# Fitting a minibinder to a thioredoxin family protein

The target is a thioredoxin family protein from the Chitinophagaceae, possibly a single domain of a longer chain.

Target sequence: MSRTITRSHLQKEVITSGHLSLVHFRTDWSGACHIIAPVYEDLSNSYKGKVDFFSIDVEQETGIGTELGVPEIPTILFFRDGEVVDRVVGLISRTILVTRIEHALTATNKNTF

The site combines a stretch of helix with nearby loops, and its intended partner is a 63-residue helical minibinder.

Starting binder: SEEERKERMRKRVEASGKEAEKEIETGGYDLPAVYRPFIRFYKKYAVDERAALMEKKLAEALA

Computed backbone of the complex, before any changes:
Amino acid sequence: MSRTITRSHLQKEVITSGHLSLVHFRTDWSGACHIIAPVYEDLSNSYKGKVDFFSIDVEQETGIGTELGVPEIPTILFFRDGEVVDRVVGLISRTILVTRIEHALTATNKNTF
Amino acid sequence: SEEERKERMRKRVEASGKEAEKEIETGGYDLPAVYRPFIRFYKKYAVDERAALMEKKLAEALA
């Protein structure tokens, strides 16, 4: 399943990872976050070993949304090699989220030469 | 007060949940997989009327 992390864990676990990492910016009171959560957790199991899945509670990590250019919740940021390589703002379907993940994985493999 | 804080949170949860409900049936989701955590979400914040409505919708989706 996904791991809820802090600001310091983001720097240690996500920025230094060689894997594609997703970070879900959420709150407990948001209905939209509860719609996406089952999809996010299901995909965390499907991509175990390939993609790391994290969540950040933006009310407990004050200011992190502004710092990372997250305009609203839910937002999922895609991190690779210390950089944001995609961002998904608002609700999306499972199919679109899968498409975005696969695209990010393919982009990291295009330097196979 | 604590009671005022809980009521503000309940109203926030209710408003956010009602807005999100508009997307559940048209978003291509697995409906039981969305309704179950939504029921838990409403119950956690004592939004019992919405929780009961979601239970009814869950039962309809499973039928």

On the target, Asp28, Trp29 and Ser30 lead into the helical residues Gly31, Ala32, His34, Ile35, Pro38 and Val39. Other loops contribute Glu59, Leu91, Ile92 and Ser93.

Every structure and outcome here is a computed prediction, plausible but untested by experiment. Each variant is made from the best design so far, the current lead, and compared with it.

## 1. A20K/A33M

Would A20K/A33M hurt the binder's grip on the target? Yes, it is predicted to weaken binding. Two small alanines, one in each of the binder's first two helices, become long, flexible residues. Neither the starting design nor this variant can be placed reliably on the target, so contacts cannot explain the difference. The starting design remains the current lead.

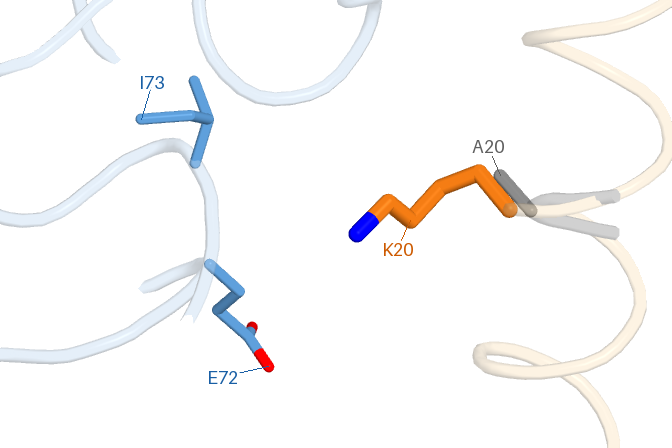
A20K near target Glu72 and Ile73, with the old binder laid onto the new pose, the old side chain gray, the new one orange and target residues blue. Dashes in these pictures mark polar contacts in a single prediction; the text follows the consensus of the predictions, so the two can differ.

## 2. Y29F/F41Y

What does Y29F/F41Y do to affinity? It raises the predicted affinity, and the variant becomes the current lead. The binder now has a well-defined position. Its loop residue Phe29 rests against target Ile35, Val39, Leu91 and Ser93. In helix 2, its Tyr41 covers target Trp29, Ser30, Gly31 and His34, hydrogen bonding to the backbone of Trp29 and Gly31.

One ring loses a hydroxyl and the other gains one. The new bonds may help orient the binder, but either substitution could be responsible.

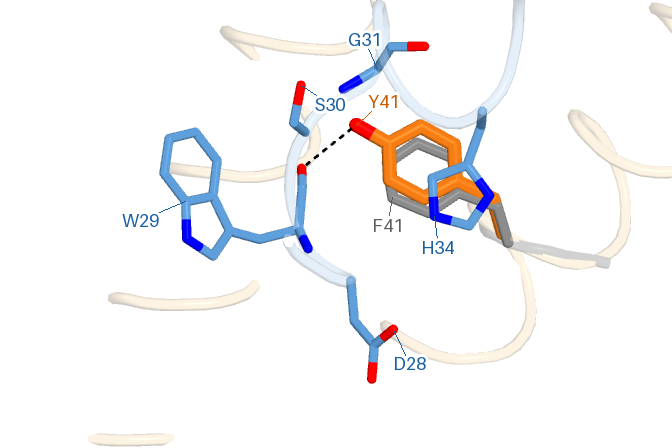
F41Y beside target Asp28, Trp29, Ser30, Gly31 and His34.

## 3. S16T

Does S16T make this a better binder? No, the prediction is a far worse one. Ser16, in the binder's helix 1, sits against target Trp29 and hydrogen bonds to the backbone of Gly31. Threonine keeps the hydroxyl, yet the variant has no dependable placement. Its extra methyl group may not fit so close to the target's backbone.

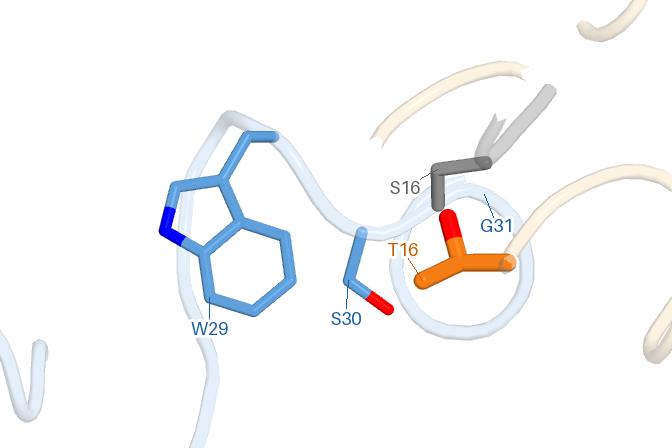
S16T beside target Trp29, Ser30 and Gly31.

## 4. Y45L

What is the verdict on Y45L? It is predicted to be highly detrimental. Tyr45, in the binder's helix 2, only grazes target Asp28 and Trp29, but with leucine there the complex becomes uncertain. Such light contacts do not explain so large a loss.

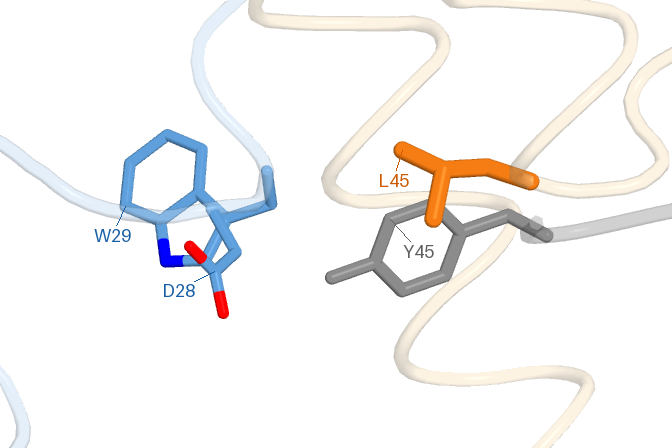
Y45L next to target Asp28 and Trp29.

## 5. S16M/G17T

Would S16M/G17T make binding worse or better? Far worse, according to the prediction. In helix 1, methionine removes the hydroxyl that links binder Ser16 to target Gly31, while threonine adds bulk where binder Gly17 just brushes that same residue. No clear binding position survives. Crowding and the missing hydrogen bond are both plausible causes.

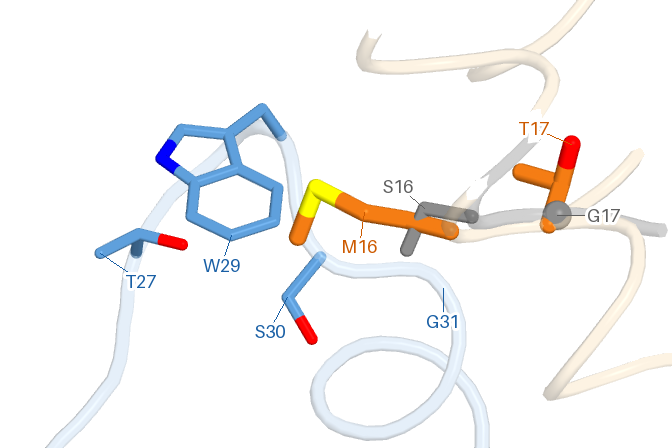
S16M/G17T laid onto the earlier design's pose, near target Thr27, Trp29, Ser30 and Gly31.

## 6. P37T

Would P37T loosen the binder's hold? No, it is expected to strengthen it greatly, and it joins Y29F/F41Y in the current lead. Pro37, in the binder's helix 2, hardly reaches target Pro38, whereas Thr37 lies against target His34 and Ile35.

Elsewhere, binder Ile24 loses contact with target Ile35, and binder Phe38 with target Gly31 and His34. Proline constrains the backbone and lacks an amide hydrogen, so replacing it may let the helix settle more favorably, even at the cost of some packing.

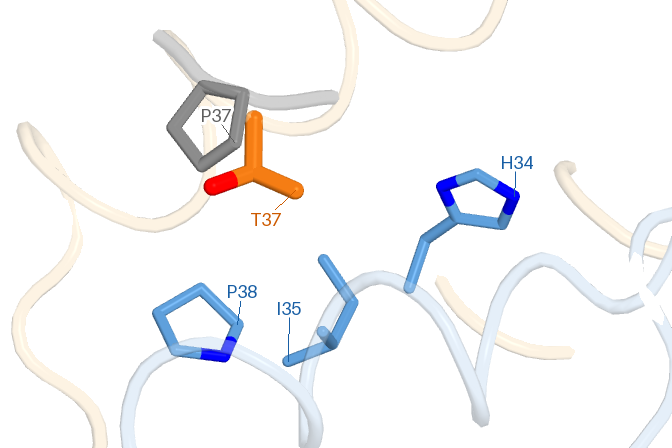
P37T near target His34, Ile35 and Pro38, with the old binder laid onto the new pose.

## 7. F29L

How does F29L change affinity? It sharply lowers the computed affinity. In the current lead, the binder's Phe29 lies on target Leu91, Ile92 and Ser93, while leucine reaches only Ile35.

The rest of the interface shifts too. Binder Ala20 and Ile24 pick up target Ile35, and binder Phe38 picks up Gly31. Meanwhile Ala20 leaves target Ala32, binder Thr37 leaves Ile35, and binder Tyr45 loses a hydrogen bond to the backbone of target Asp28. An aromatic ring may be needed to reach the target loop around Ile92.

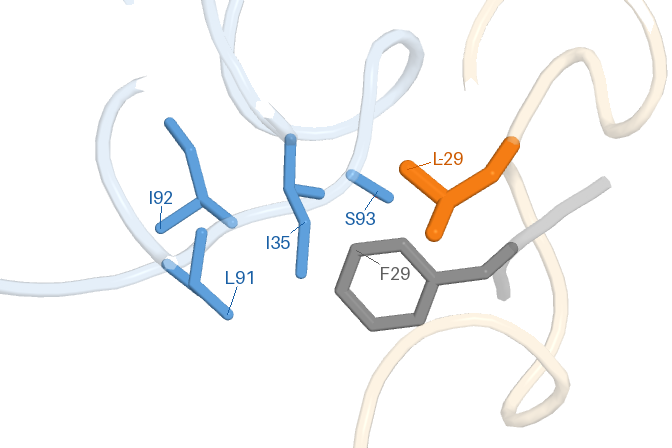
F29L with target Ile35, Leu91, Ile92 and Ser93.

## 8. R12M/S16D

Does R12M/S16D improve the binder? No, predicted binding is much poorer. Both original helix 1 residues touch target Trp29. Binder Arg12 also forms a salt bridge with target Glu59, and Ser16 bonds to the backbone of target Gly31. Methionine has no charge to pair, and aspartate brings one into what looks like a tight space. Either could explain why the variant has no reliable placement.

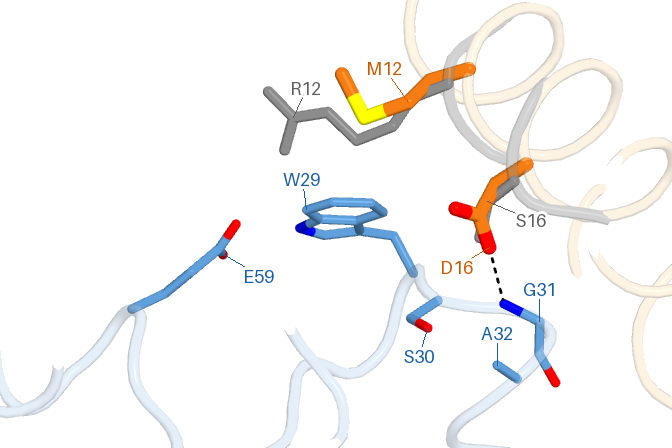
R12M/S16D with target Trp29, Ser30, Gly31, Ala32 and Glu59.

## 9. F29Y/Y41W

And the verdict on F29Y/Y41W? Beneficial, as modelled, so both substitutions enter the current lead alongside Thr37. The restored binder Tyr29 trades target Leu91 and Ser93 for Ile35 and Val39, keeps Ile92 and hydrogen bonds to its backbone. Binder Trp41 covers the same residues as the tyrosine it replaces, but its hydrogen bonds go to target His34 and the Asp28 backbone.

Binder Ser16 gains a bond to the backbone of target Trp29, and binder Ile24 and Ala33 meet target Ile35 and Pro38. Binder Met9, Ala20 and Thr37 lose their packing against target Trp29, Ala32 and Ile35, respectively. Rings that both pack and hydrogen bond seem to suit this surface, though their separate contributions are unknown.

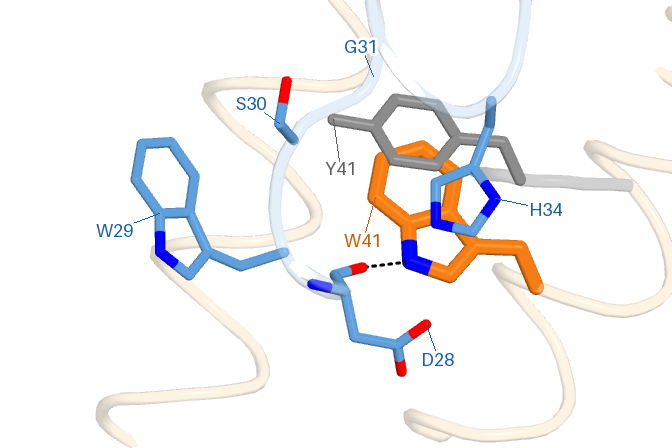
Y41W among target Asp28, Trp29, Ser30, Gly31 and His34.

## 10. M9W/K44R

Would M9W/K44R leave binding better or worse? Neither, by prediction, so the current lead stays. In the binder's helix 1, Met9 only skims target Trp29, while tryptophan lies against both Asp28 and Trp29. In helix 2, Arg44 preserves the salt bridge that lysine makes with target Asp28. The added contact brings no evident net benefit.

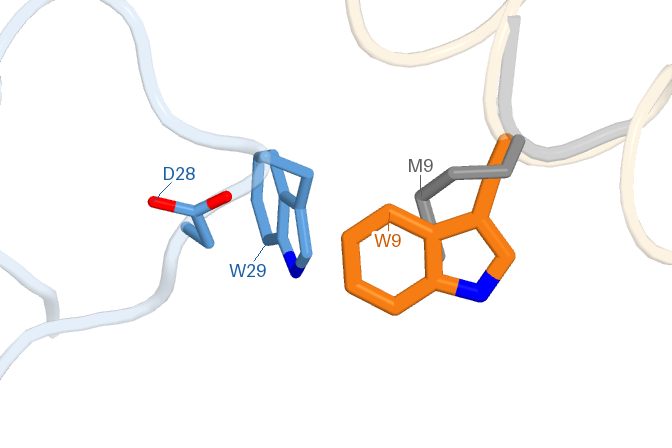
M9W beside target Asp28 and Trp29.

## 11. R12E/A20V

Would R12E/A20V hurt the binder's grip? Yes, binding is expected to weaken. Binder Glu12 still touches target Trp29, but gives up arginine's salt bridge to target Glu59 and may repel it. Binder Val20 extends alanine's contact with target Gly31 to Ala32 and Ile35, while binder Ala33 loses target Pro38. The charge reversal is a plausible cause, though valine's bulk may also contribute.

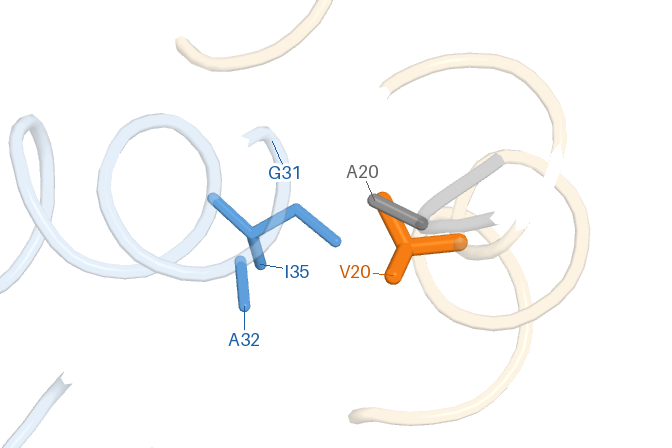
A20V with target Gly31, Ala32 and Ile35.

## 12. R12L/V13F

What does R12L/V13F do to affinity? Predicted affinity falls steeply. Binder Leu12 keeps no consistent contact, giving up target Trp29 and Glu59. Next door in helix 1, Phe13 touches Trp29 as valine does, but binder Ser16 no longer packs there. The larger ring may disturb the fit around this tryptophan, compounding the lost salt bridge.

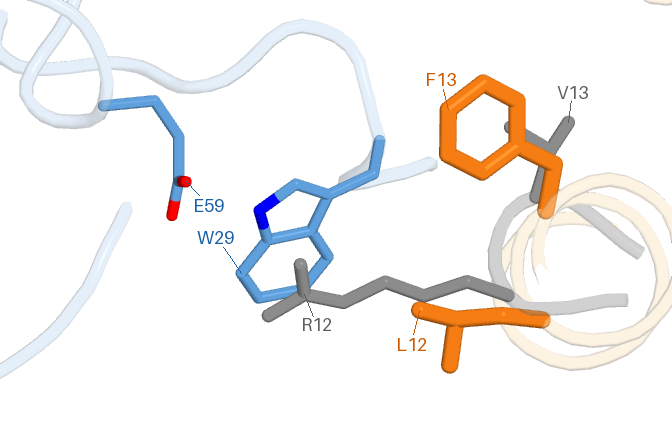
R12L/V13F with target Trp29 and Glu59.

## 13. V34M/W41T

Does V34M/W41T make a better binder? No, a far worse one is predicted. In the binder's helix 2, Val34 touches target Ile35, and Trp41 spans target Trp29, Ser30, Gly31 and His34. The variant cannot be positioned with confidence. Threonine is probably too short to replace tryptophan's broad ring and hydrogen bonding, although methionine may share the blame.

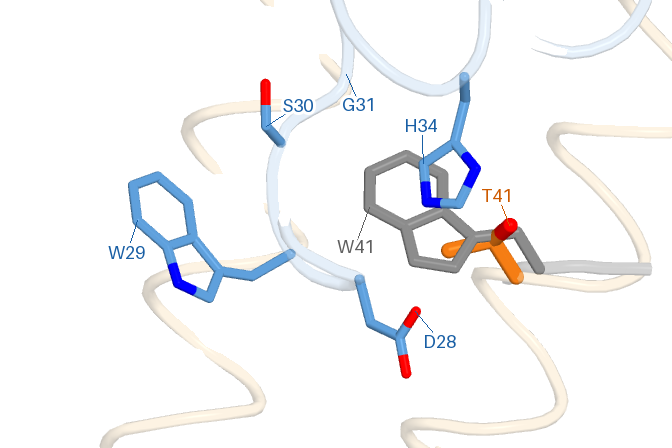
W41T with target Asp28, Trp29, Ser30, Gly31 and His34.

## 14. A33I/F38H

What is the verdict on A33I/F38H? The computed effect is detrimental. In the binder's helix 2, Ile33 keeps alanine's contact with target Pro38. Binder His38 retains target Gly31 and His34 but lacks phenylalanine's contact with Ile35. Binder Val34 also loses Ile35, while Met9 gains target Trp29. The smaller, more polar histidine may leave the target's hydrophobic isoleucine less well covered, though its effect is not isolated.

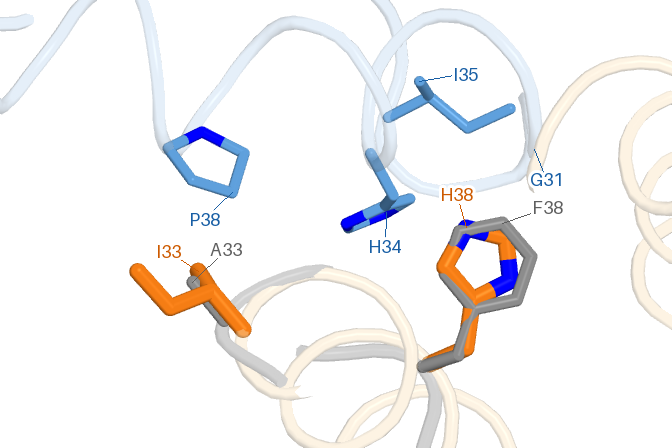
A33I/F38H with target Gly31, His34, Ile35 and Pro38.

## 15. F38Y

Hypothetically, would F38Y make binding worse or better? Neither: predicted binding holds about steady, and Phe38 stays in the current lead. Tyrosine preserves the ring's contacts with target Gly31, His34 and Ile35 and adds a hydrogen bond to the Gly31 backbone. That bond may only repay the cost of taking the hydroxyl out of water.

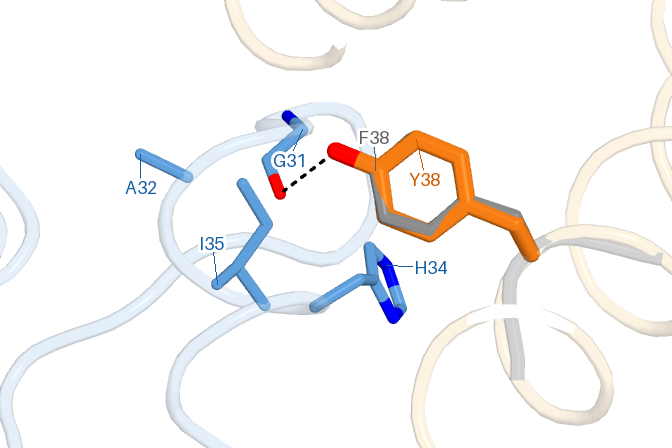
F38Y with target Gly31, Ala32, His34 and Ile35.

## 16. A20R/I24F

Would A20R/I24F weaken the binder's hold? Yes, modelled binding is weaker. In the binder's helix 1, Arg20 reaches beyond target Gly31 to Ala32 and Ile35, and Phe24 keeps isoleucine's contact with Ile35. Binder Met9 gains packing against target Trp29 while Ser16 loses it, suggesting that the added bulk shifts the helix.

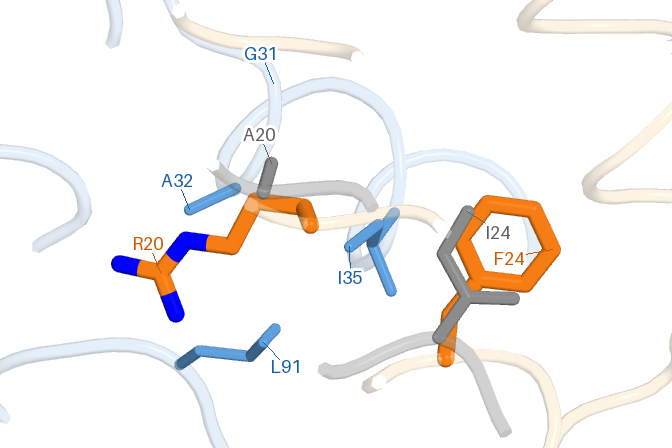
A20R/I24F with target Gly31, Ala32, Ile35 and Leu91.

## What this target wants from a binder

The best design is variant 9, predicted to bind far better than the start and with a confidently modelled interface. Because position 29 returns to tyrosine, its net change is just P37T/F41W.

Final binder: SEEERKERMRKRVEASGKEAEKEIETGGYDLPAVYRTFIRWYKKYAVDERAALMEKKLAEALA

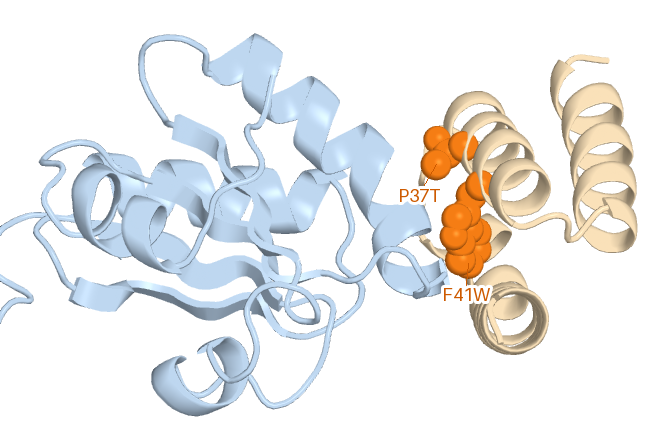
The final complex, with the target pale blue, the binder pale orange and the side chains that differ from the start as orange spheres.

The predictions favor aromatic binder residues across the site. Position 41 suits a large ring that can hydrogen bond, covering target Trp29 through Gly31 and His34. Position 29 suits tyrosine or phenylalanine reaching target Ile92, and either ring serves at 38, over target Ile35 alongside binder Ile24 and Val34. Tyr45, which in the final design hydrogen bonds to target Asp28, is worth keeping. At binder position 37, threonine in place of proline is the clearest single gain.

Near target Trp29 and Gly31, the predictions favor small binder residues, especially Ser16 and probably Ala20. Positive charges at binder positions 12 and 44 pair with target Glu59 and Asp28.

They disfavor leucine at 29 or 45 and even one extra methyl at 16. Variants that remove Arg12, enlarge Ala20 or put threonine at 41 also fare worse, though always with a second substitution present. Extra contacts alone do not ensure better predicted binding, and seem less valuable here than preserving the close fit around the target's Trp29, Gly31 and Ile35.